# Nanobody design against a BACON domain-containing protein

The target is a BACON domain-containing protein from Bacteroides.

Target sequence: MKKISFIFMLFWAAGGILAGCDNTLDGSGTYEPLYLEVAVSDSLGNTYTGDSIVIPTDKNKIIFDISTNSGWRASRENKVGLNGWLSIPSKAAGGGDAVITSTVVANLTSKDKKVYYYILTTDSAVVRKIVIVQPHPSKQ

Starting nanobody, numbered sequentially rather than by an antibody scheme: QVQLVESGGGLVRTGGSLRLSCAASGSIDGDTDFKWYRQAPGLQREWIATIGFGGGAYYASSVEGRFTGSRENEETVYLYLNNLEPEDTAVYYCEVLILRNLRSYWGQGTQVTVSS

In silico complex, binder last:
């Protein structure tokens, strides 16, 4: 019986067998490129663009609409002091299109709060890093 | 200023096992993904495993079920190579991706040779 492992030495891609050498450089034109798109919105009616978002000071739920042709992983930065403020992702991994969320506690402190949030293809070939800032309440 | 050192390679008979290590030194700030690759002579480098910042491990089909990755901490991971076959002969490389700044660092590789 032929070992399938010989075939896989020539092919690799995110979400299974990869073709070309995307892990070494773009393999020009031999495989569909991996894609990962993340649309960000919240439960308060806002939508966000870019890699750094500023969310309201209020209690909130951040919504990440994932579109991808791959498996994916998500994580909130693991840092002291973040527990109880902005939750880890509602789902830490999956395949294909998905919606995940993180809850956010209102910022009633005198300091802005900030965290890195990551959504990436399973093999880490495409990474979406989002900086989430929740300002302290402004003087009203 | 991150340096990676792979170790644990060597000569082993068909059906044997090895444990590869990848250790990063220097300033690591934030979460890391470690990726394992291998390159046999005359072939392109092949991704074989990712050990993610959450501790999960993901494998290419060619090695799934035989190779197992694990994370000791943010700076050190292992790759256990089981049921080795001659086609697994290659230089094995480790890459660390630091997610905070998206910079990658590579080790020099460790040779694995599987004899029949």
């Amino acid at each position: 019986m032929k070992k399938i492992s010989f075939i896989f030495m020539l092919f690799w891609a995110a979400g299974g067998i990869l073709a070309g050498c995307d892990n070494t450089l773009d393999g020009s034109g031999t495989y569909e490129p991996l894609y990962l798109e993340v649309a960000v919105s919240d439960s308060l009616g806002n939508t966000y663009t870019g890699d750094s978002i500023v969310i309201p000071t209020d209690k909130n739920k951040i919504i990440f609409d994932i579109s991808t042709n791959s498996g994916w992983r998500a994580s909130r930065e693991n840092k002291v002091g973040l527990n109880g403020w902005l939750s880890i992702p509602s789902k830490a991994a999956g395949g294909g299109d998905a919606v995940i969320t993180s809850t956010v506690v209102a910022n009633l402190t005198s300091k802005d709060k900030k965290v890195y949030y990551y959504i990436l293809t399973t093999d880490s070939a495409v990474v979406r890093k989002i900086v989430i800032v929740q300002p302290h309440p402004s003087k009203q | 200023q991150v340096q990676l050192v792979e170790s644990g390679g060597g000569l082993v008979r068909t059906g044997g096992s090895l444990r590869l290590s990848c250790a990063a030194s220097g300033s690591i700030d934030g979460d890391t993904d470690f990726k394992w690759y291998r390159q046999a002579p005359g072939l392109q480098r092949e991704w074989i495993a990712t050990i993610g910042f959450g501790g999960g491990a993901y494998y290419a089909s060619s090695v799934e079920g035989r190779f197992t990755g694990s994370r000791e901490n943010e700076e050190t991971v292992y790759l256990y190579l089981n049921n080795l076959e001659p086609e697994d002969t290659a230089v094995y490389y480790c890459e660390v991706l630091i997610l905070r700044n998206l910079r990658s660092y590579w080790g020099q590789g460790t040779q694995v040779t599987v004899s029949s």

Every structure and every shift in binding described here is a prediction, not a measurement.

Candidate 1. With T50N+I98L, predicted binding moves sharply downward from the starting design. The binder's T50, in CDR2, lies against target D123, while I98 in CDR3 has no lasting contact. The variant cannot be placed on the target with confidence, so the contacts do not explain why two modest changes cost so much. The starting design remains the current lead.

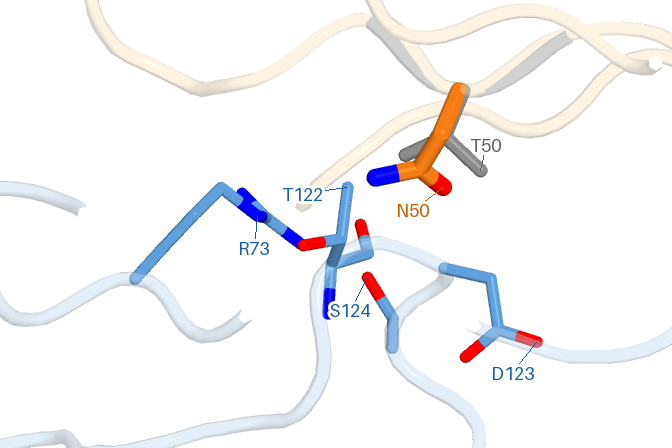
T50N beside target R73, T122, D123 and S124, with the old side chain in gray, the new one in orange and target residues in blue. Throughout, dashed lines are the polar contacts of just the one model drawn; the text follows the consensus of the predictions, so the two can differ.

Candidate 2. The D33S+R100E variant appears, in the prediction, to bind far less strongly than the current lead. The binder's D33, in CDR1, forms a salt bridge with target R73 and a hydrogen bond to S124. Its R100, in CDR3, pairs with target E77, rests on Y116 and makes a backbone hydrogen bond to K129. No reliable pose emerges for the variant. Removing one charge and reversing the other probably breaks both salt bridges, though their shares cannot be separated.

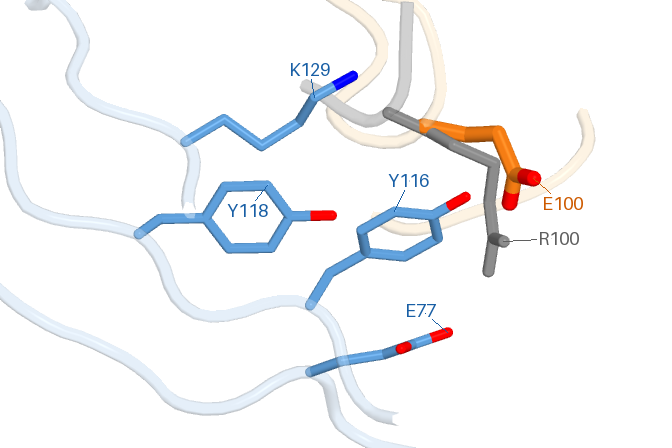
R100E with target E77, Y116, Y118 and K129.

Candidate 3. The computed effect of D31I+L99F+R100E on binding is severely detrimental. In the current lead, D31 in CDR1 only grazes target E77, N78 and Y118, while the binder's L99 in CDR3 sits against target Y118. The variant has no dependable pose. A glutamate at binder position 100 could again repel target E77, but the lost charge at 31 or the larger ring at 99 may also contribute.

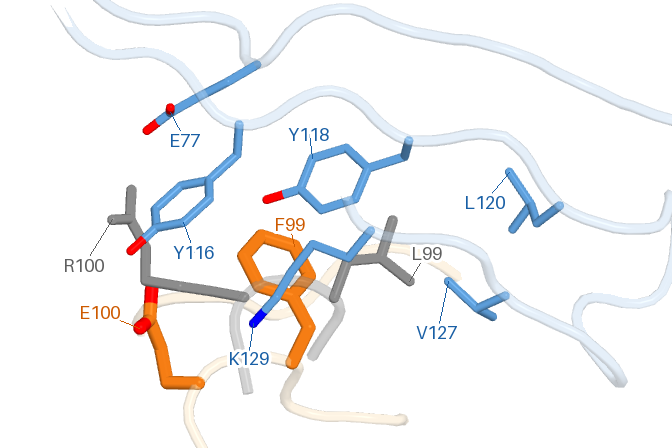
L99F and R100E with target E77, Y116, Y118, L120, V127 and K129.

Candidate 4. G54L+N101S against the current lead: the predicted advantage goes to the variant. In CDR2, G54 has no stable contact, whereas leucine just reaches target S75. In CDR3, serine gives up the faint contact of N101 with target K129. The pose moves, and the binder's D31 gains a hydrogen bond to the backbone of target N78. The benefit may come from this reseating, since the new side chains touch so little. Both changes are carried forward.

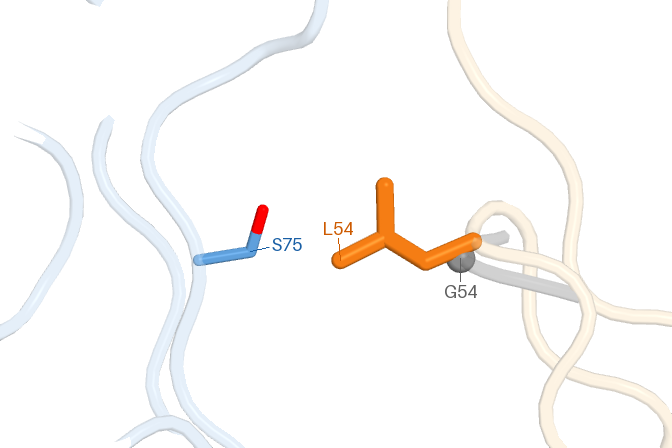
G54L with target S75.

Candidate 5. K35P+Y58K is flagged for a large predicted loss of affinity. The binder's K35, in CDR1, hydrogen bonds to the backbone of target D123, and its Y58, in CDR2, lies on target R73 and T122. The variant yields no trustworthy pose. Proline cannot donate that bond and may distort the backbone, while lysine at 58 would bring a positive charge near the target's arginine. Either could be responsible.

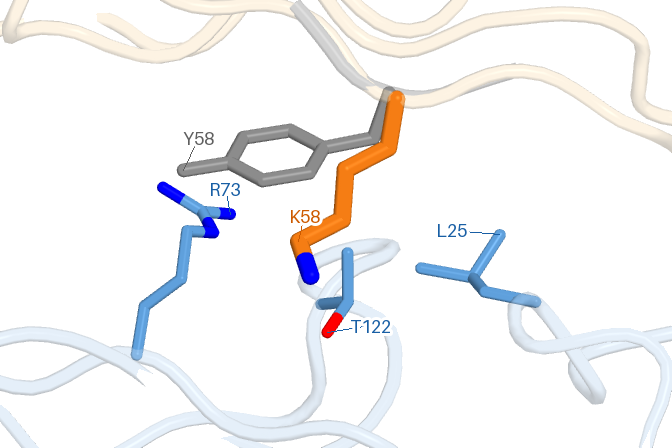
Y58K with target L25, R73 and T122.

Candidate 6. Think of D31I+L99F as a major downgrade to modelled binding. Isoleucine cannot keep the hydrogen bond from binder D31 to the backbone of target N78, and phenylalanine may fit poorly where binder L99 meets target Y118. With no convincing pose, both explanations remain inferences. The pair does fare badly without the R100E of candidate 3, although on a different lead.

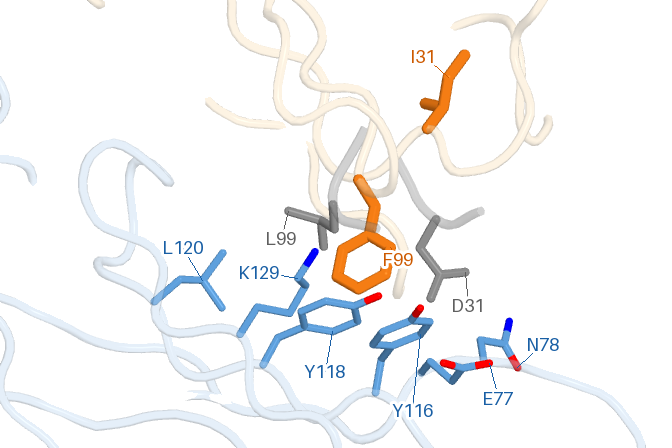
L99F and D31I with target E77, N78, Y116, Y118, L120 and K129.

Candidate 7. With D31E+Y58W, predicted binding moves in no clear direction. The pose adjusts, but the binder's E31 still hydrogen bonds to the backbone of target N78, and its W58 covers target R73 and T122 as tyrosine does. Keeping an acid at one site and an aromatic ring at the other seems to preserve what matters. Neither change is adopted.

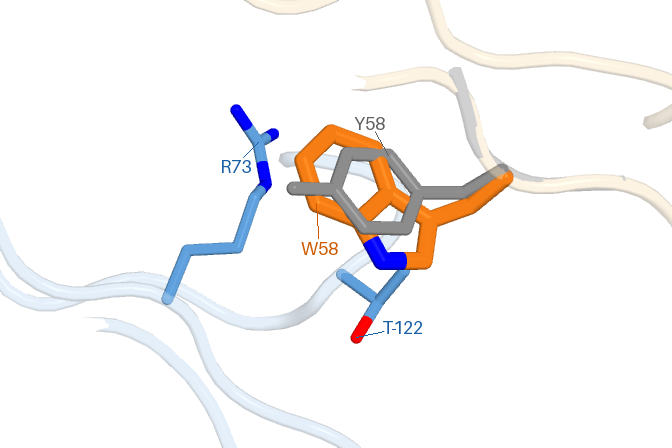
Y58W with target R73 and T122.

Candidate 8. The D31Q+G52H variant is expected to bind less strongly than the current lead. The binder's D31 bonds to and rests on target N78, while G52 in CDR2 lies just within reach of target R73. The variant's placement is uncertain. Glutamine can still hydrogen bond but lacks the charge, and histidine may crowd a spot that glycine leaves open.

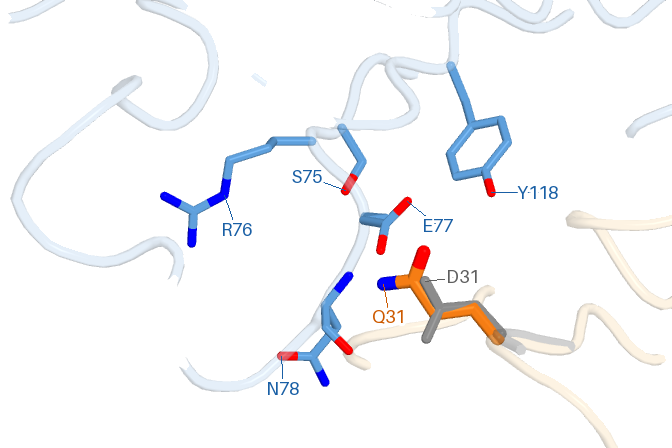
D31Q with target S75, R76, E77, N78 and Y118.

Candidate 9. The predicted effect of T50V+L97K+L99T is strongly unfavorable. In the current lead, T50 skims target R73 and T122 through S124, L97 in CDR3 brushes target S124 and V127, and L99 leans on target Y118. No credible pose is found for the variant. Adding a charge and a shorter, polar side chain may spoil the nonpolar face of CDR3, though the lost hydroxyl at binder position 50 could matter too.

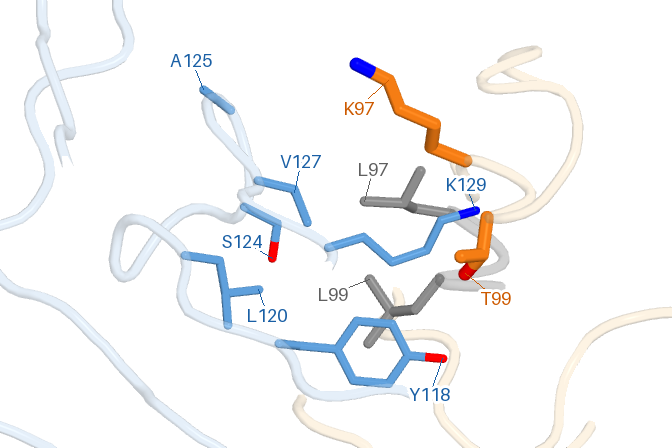
L99T and L97K with target Y118, L120, S124, A125, V127 and K129.

Candidate 10. Between T50N+F53N and the current lead, computed binding favors the variant. Where T50 makes only glancing contacts, the binder's N50 sits against target R73 and D123 and hydrogen bonds to S124. Also in CDR2, the packing of F53 on target S75 and N78 gives way to hydrogen bonds from N53 to target S75 and the R76 backbone. As the pose shifts, the binder's framework W47 meets target T122, and its L54 settles on target S75 and I88. Asparagine plausibly suits this polar surface, but neither change is isolated. Both enter the current lead, although T50N was also part of the unsuccessful candidate 1.

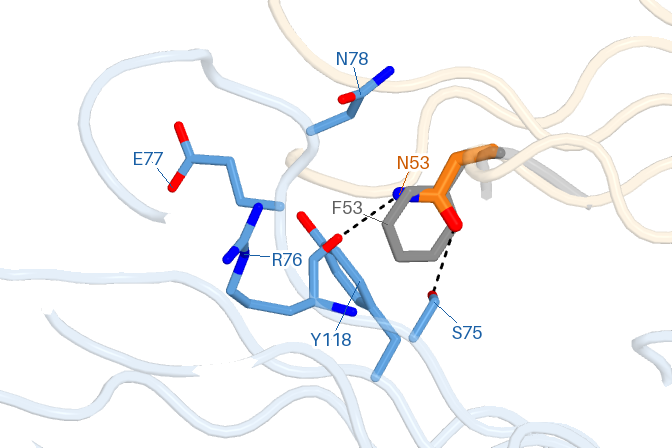
F53N with target S75, R76, E77, N78 and Y118.

Candidate 11. The prediction flags L97R+R100L for a loss of affinity. In an altered pose, the binder's R97 gains a hydrogen bond to the backbone of target S124. Its L100 retains the contact with target Y116 and the backbone bond to K129, but cannot form the salt bridge with E77. This suggests that the charge of binder R100 matters beyond its packing, though arginine at 97 may carry its own cost.

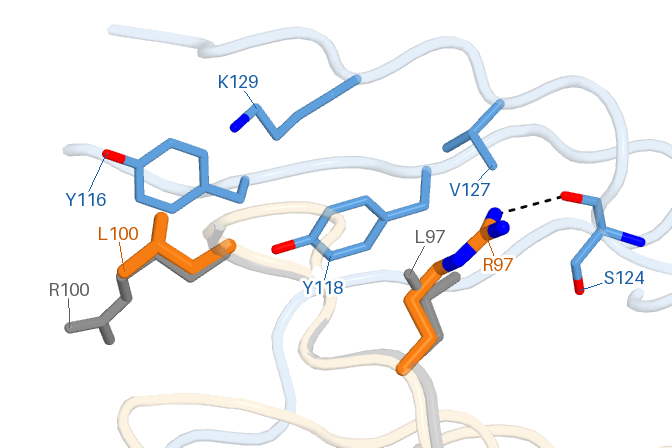
R100L and L97R with target Y116, Y118, S124, V127 and K129.

Candidate 12. L97Y+Y105S amounts to a downgrade in predicted binding. The binder's Y97 rests more fully on target V127 than leucine does, and position 105 in CDR3 has no persistent contact as either residue. The pose moves, but these contacts do not account for the decline. One possibility is that binder Y105 helps support the loop.

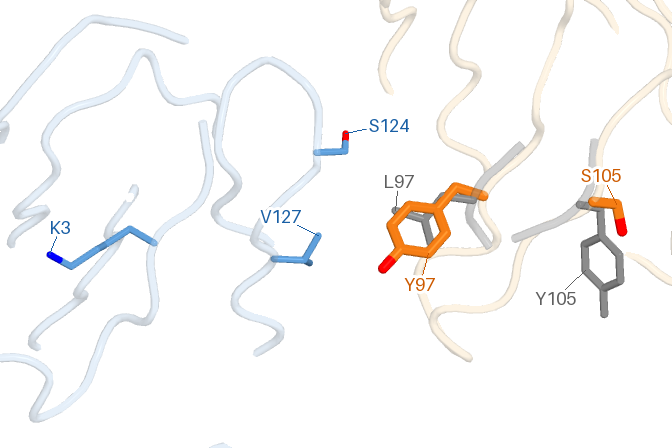
L97Y and Y105S with target K3, S124 and V127.

Candidate 13. With K35M+L54I, modelled binding heads steeply downward. The binder's M35 stays against target S124 but loses the hydrogen bond to the D123 backbone. Its I54 touches target S75 without reaching N78 and I88 as leucine does. In the shifted pose, binder N53 also loses its bond to the backbone of target R76. Together with candidate 5, this points to a role for the lysine's amino group, although isoleucine's different branching may share the blame.

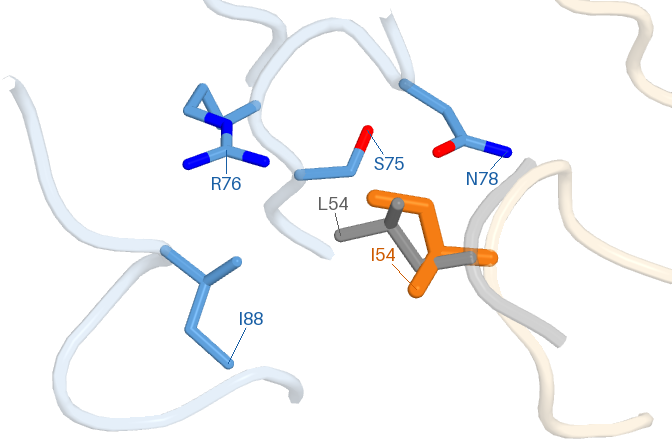
L54I with target S75, R76, N78 and I88.

Candidate 14. The D31W+Y58F variant seems, as computed, to bind much more weakly than the current lead. The binder's W31 spreads over target R76, E77 and N78 but gives up the bond to the N78 backbone. Its F58 keeps target R73 and T122 and loses A93. The pose changes, and binder N50 gains a bond to the backbone of target T122 while leaving R73. The binder's W47 and N53 also lose their links to target T122 and R76, respectively. The bulky tryptophan may be displacing the wider interface.

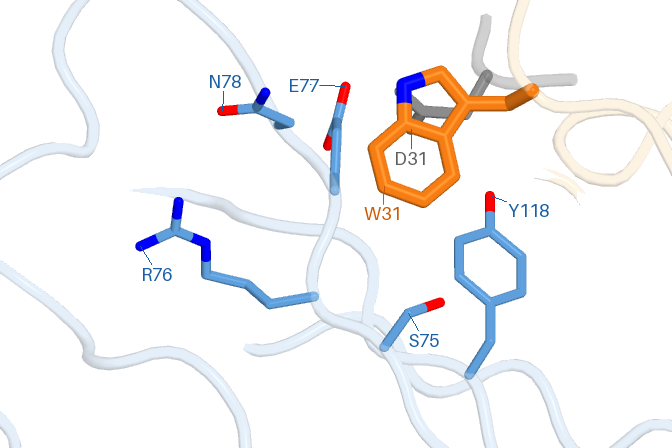
D31W with target S75, R76, E77, N78 and Y118.

Candidate 15. The effect of T32P+N53F+I98L on predicted binding is favorable. Restoring the binder's F53 trades two hydrogen bonds for packing against target S75, E77 and Y118. Positions 32 in CDR1 and 98 in CDR3 make no steady contact before or after, so any contribution may come through loop shape. In the new pose, binder D31 leaves target N78 to touch and hydrogen bond with Y118, binder L99 adds target V127, and binder N50 loses target R73. All three changes are carried forward, with no single one earning the credit. The current lead now holds both changes from candidate 1, so their effect evidently depends on the surrounding sequence.

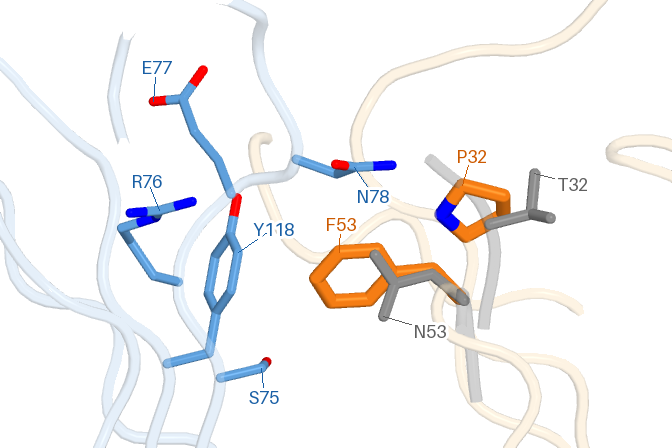
N53F and T32P with target S75, R76, E77, N78 and Y118.

Candidate 16. L54G+A57K against the current lead: the predicted advantage stays with the lead. Glycine removes the contact between binder L54 and target N78, position 57 in CDR2 finds no stable partner as alanine or lysine, and the pose shifts. A useful role for leucine at 54 would agree with candidates 4 and 13, though it is never tested alone.

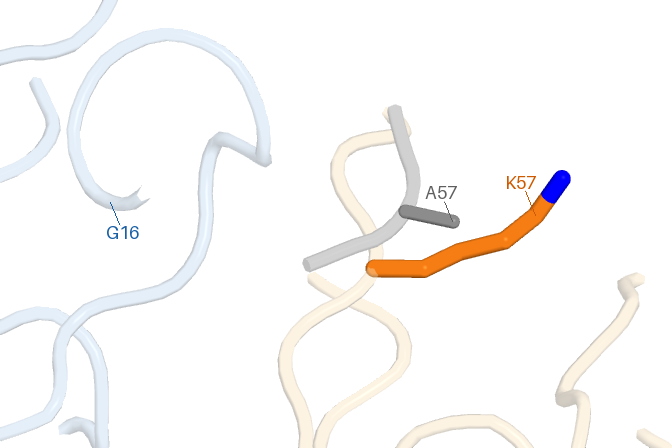
A57K with target G16.

The best design is candidate 15, which differs from the start by T32P+T50N+G54L+I98L+N101S. It is predicted to bind far better than the starting nanobody, with moderate confidence in the modelled interface.

Final sequence: QVQLVESGGGLVRTGGSLRLSCAASGSIDGDPDFKWYRQAPGLQREWIANIGFLGGAYYASSVEGRFTGSRENEETVYLYLNNLEPEDTAVYYCEVLLLRSLRSYWGQGTQVTVSS

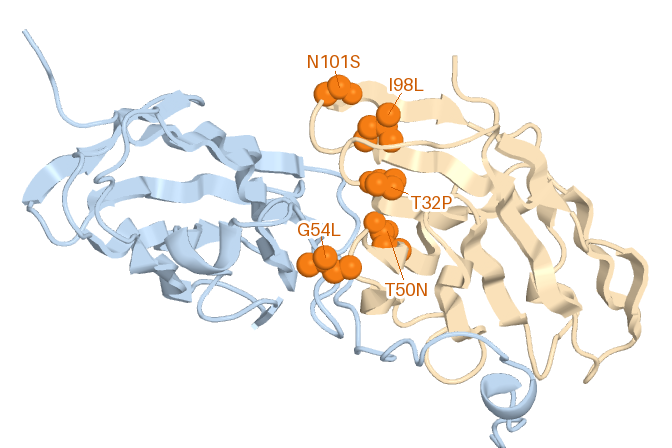
The final complex, with the target in pale blue, the binder in pale orange and the side chains that differ from the start as orange spheres.

For this target, the predictions favor a binder with two complementary charges: an acid at 33 for target R73 and an arginine at 100 for target E77. They also favor hydrogen bonds to the target's D123 and S124 loop, supplied by binder D33, K35 and N50, with W47 packed alongside. Binder position 31 does best as an acid that can bond to target N78 or Y118.

Around these polar contacts, the predictions favor leucines at binder positions 99 and 102 for the target's Y118 and V127 patch, leucine at 54 near target N78, and tyrosine or tryptophan at 58 over target R73 and T122. Binder position 53 can pack as phenylalanine or hydrogen bond as asparagine, and is best judged together with its neighbors.

The predictions disfavor variants that remove the binder's charges at 33, 35 or 100, put hydrophobic bulk at 31, enlarge G52, or replace the leucines at 54, 97 or 99. Because every candidate combines changes, these position-by-position preferences are inferences, and an added local contact is not enough to expect stronger binding.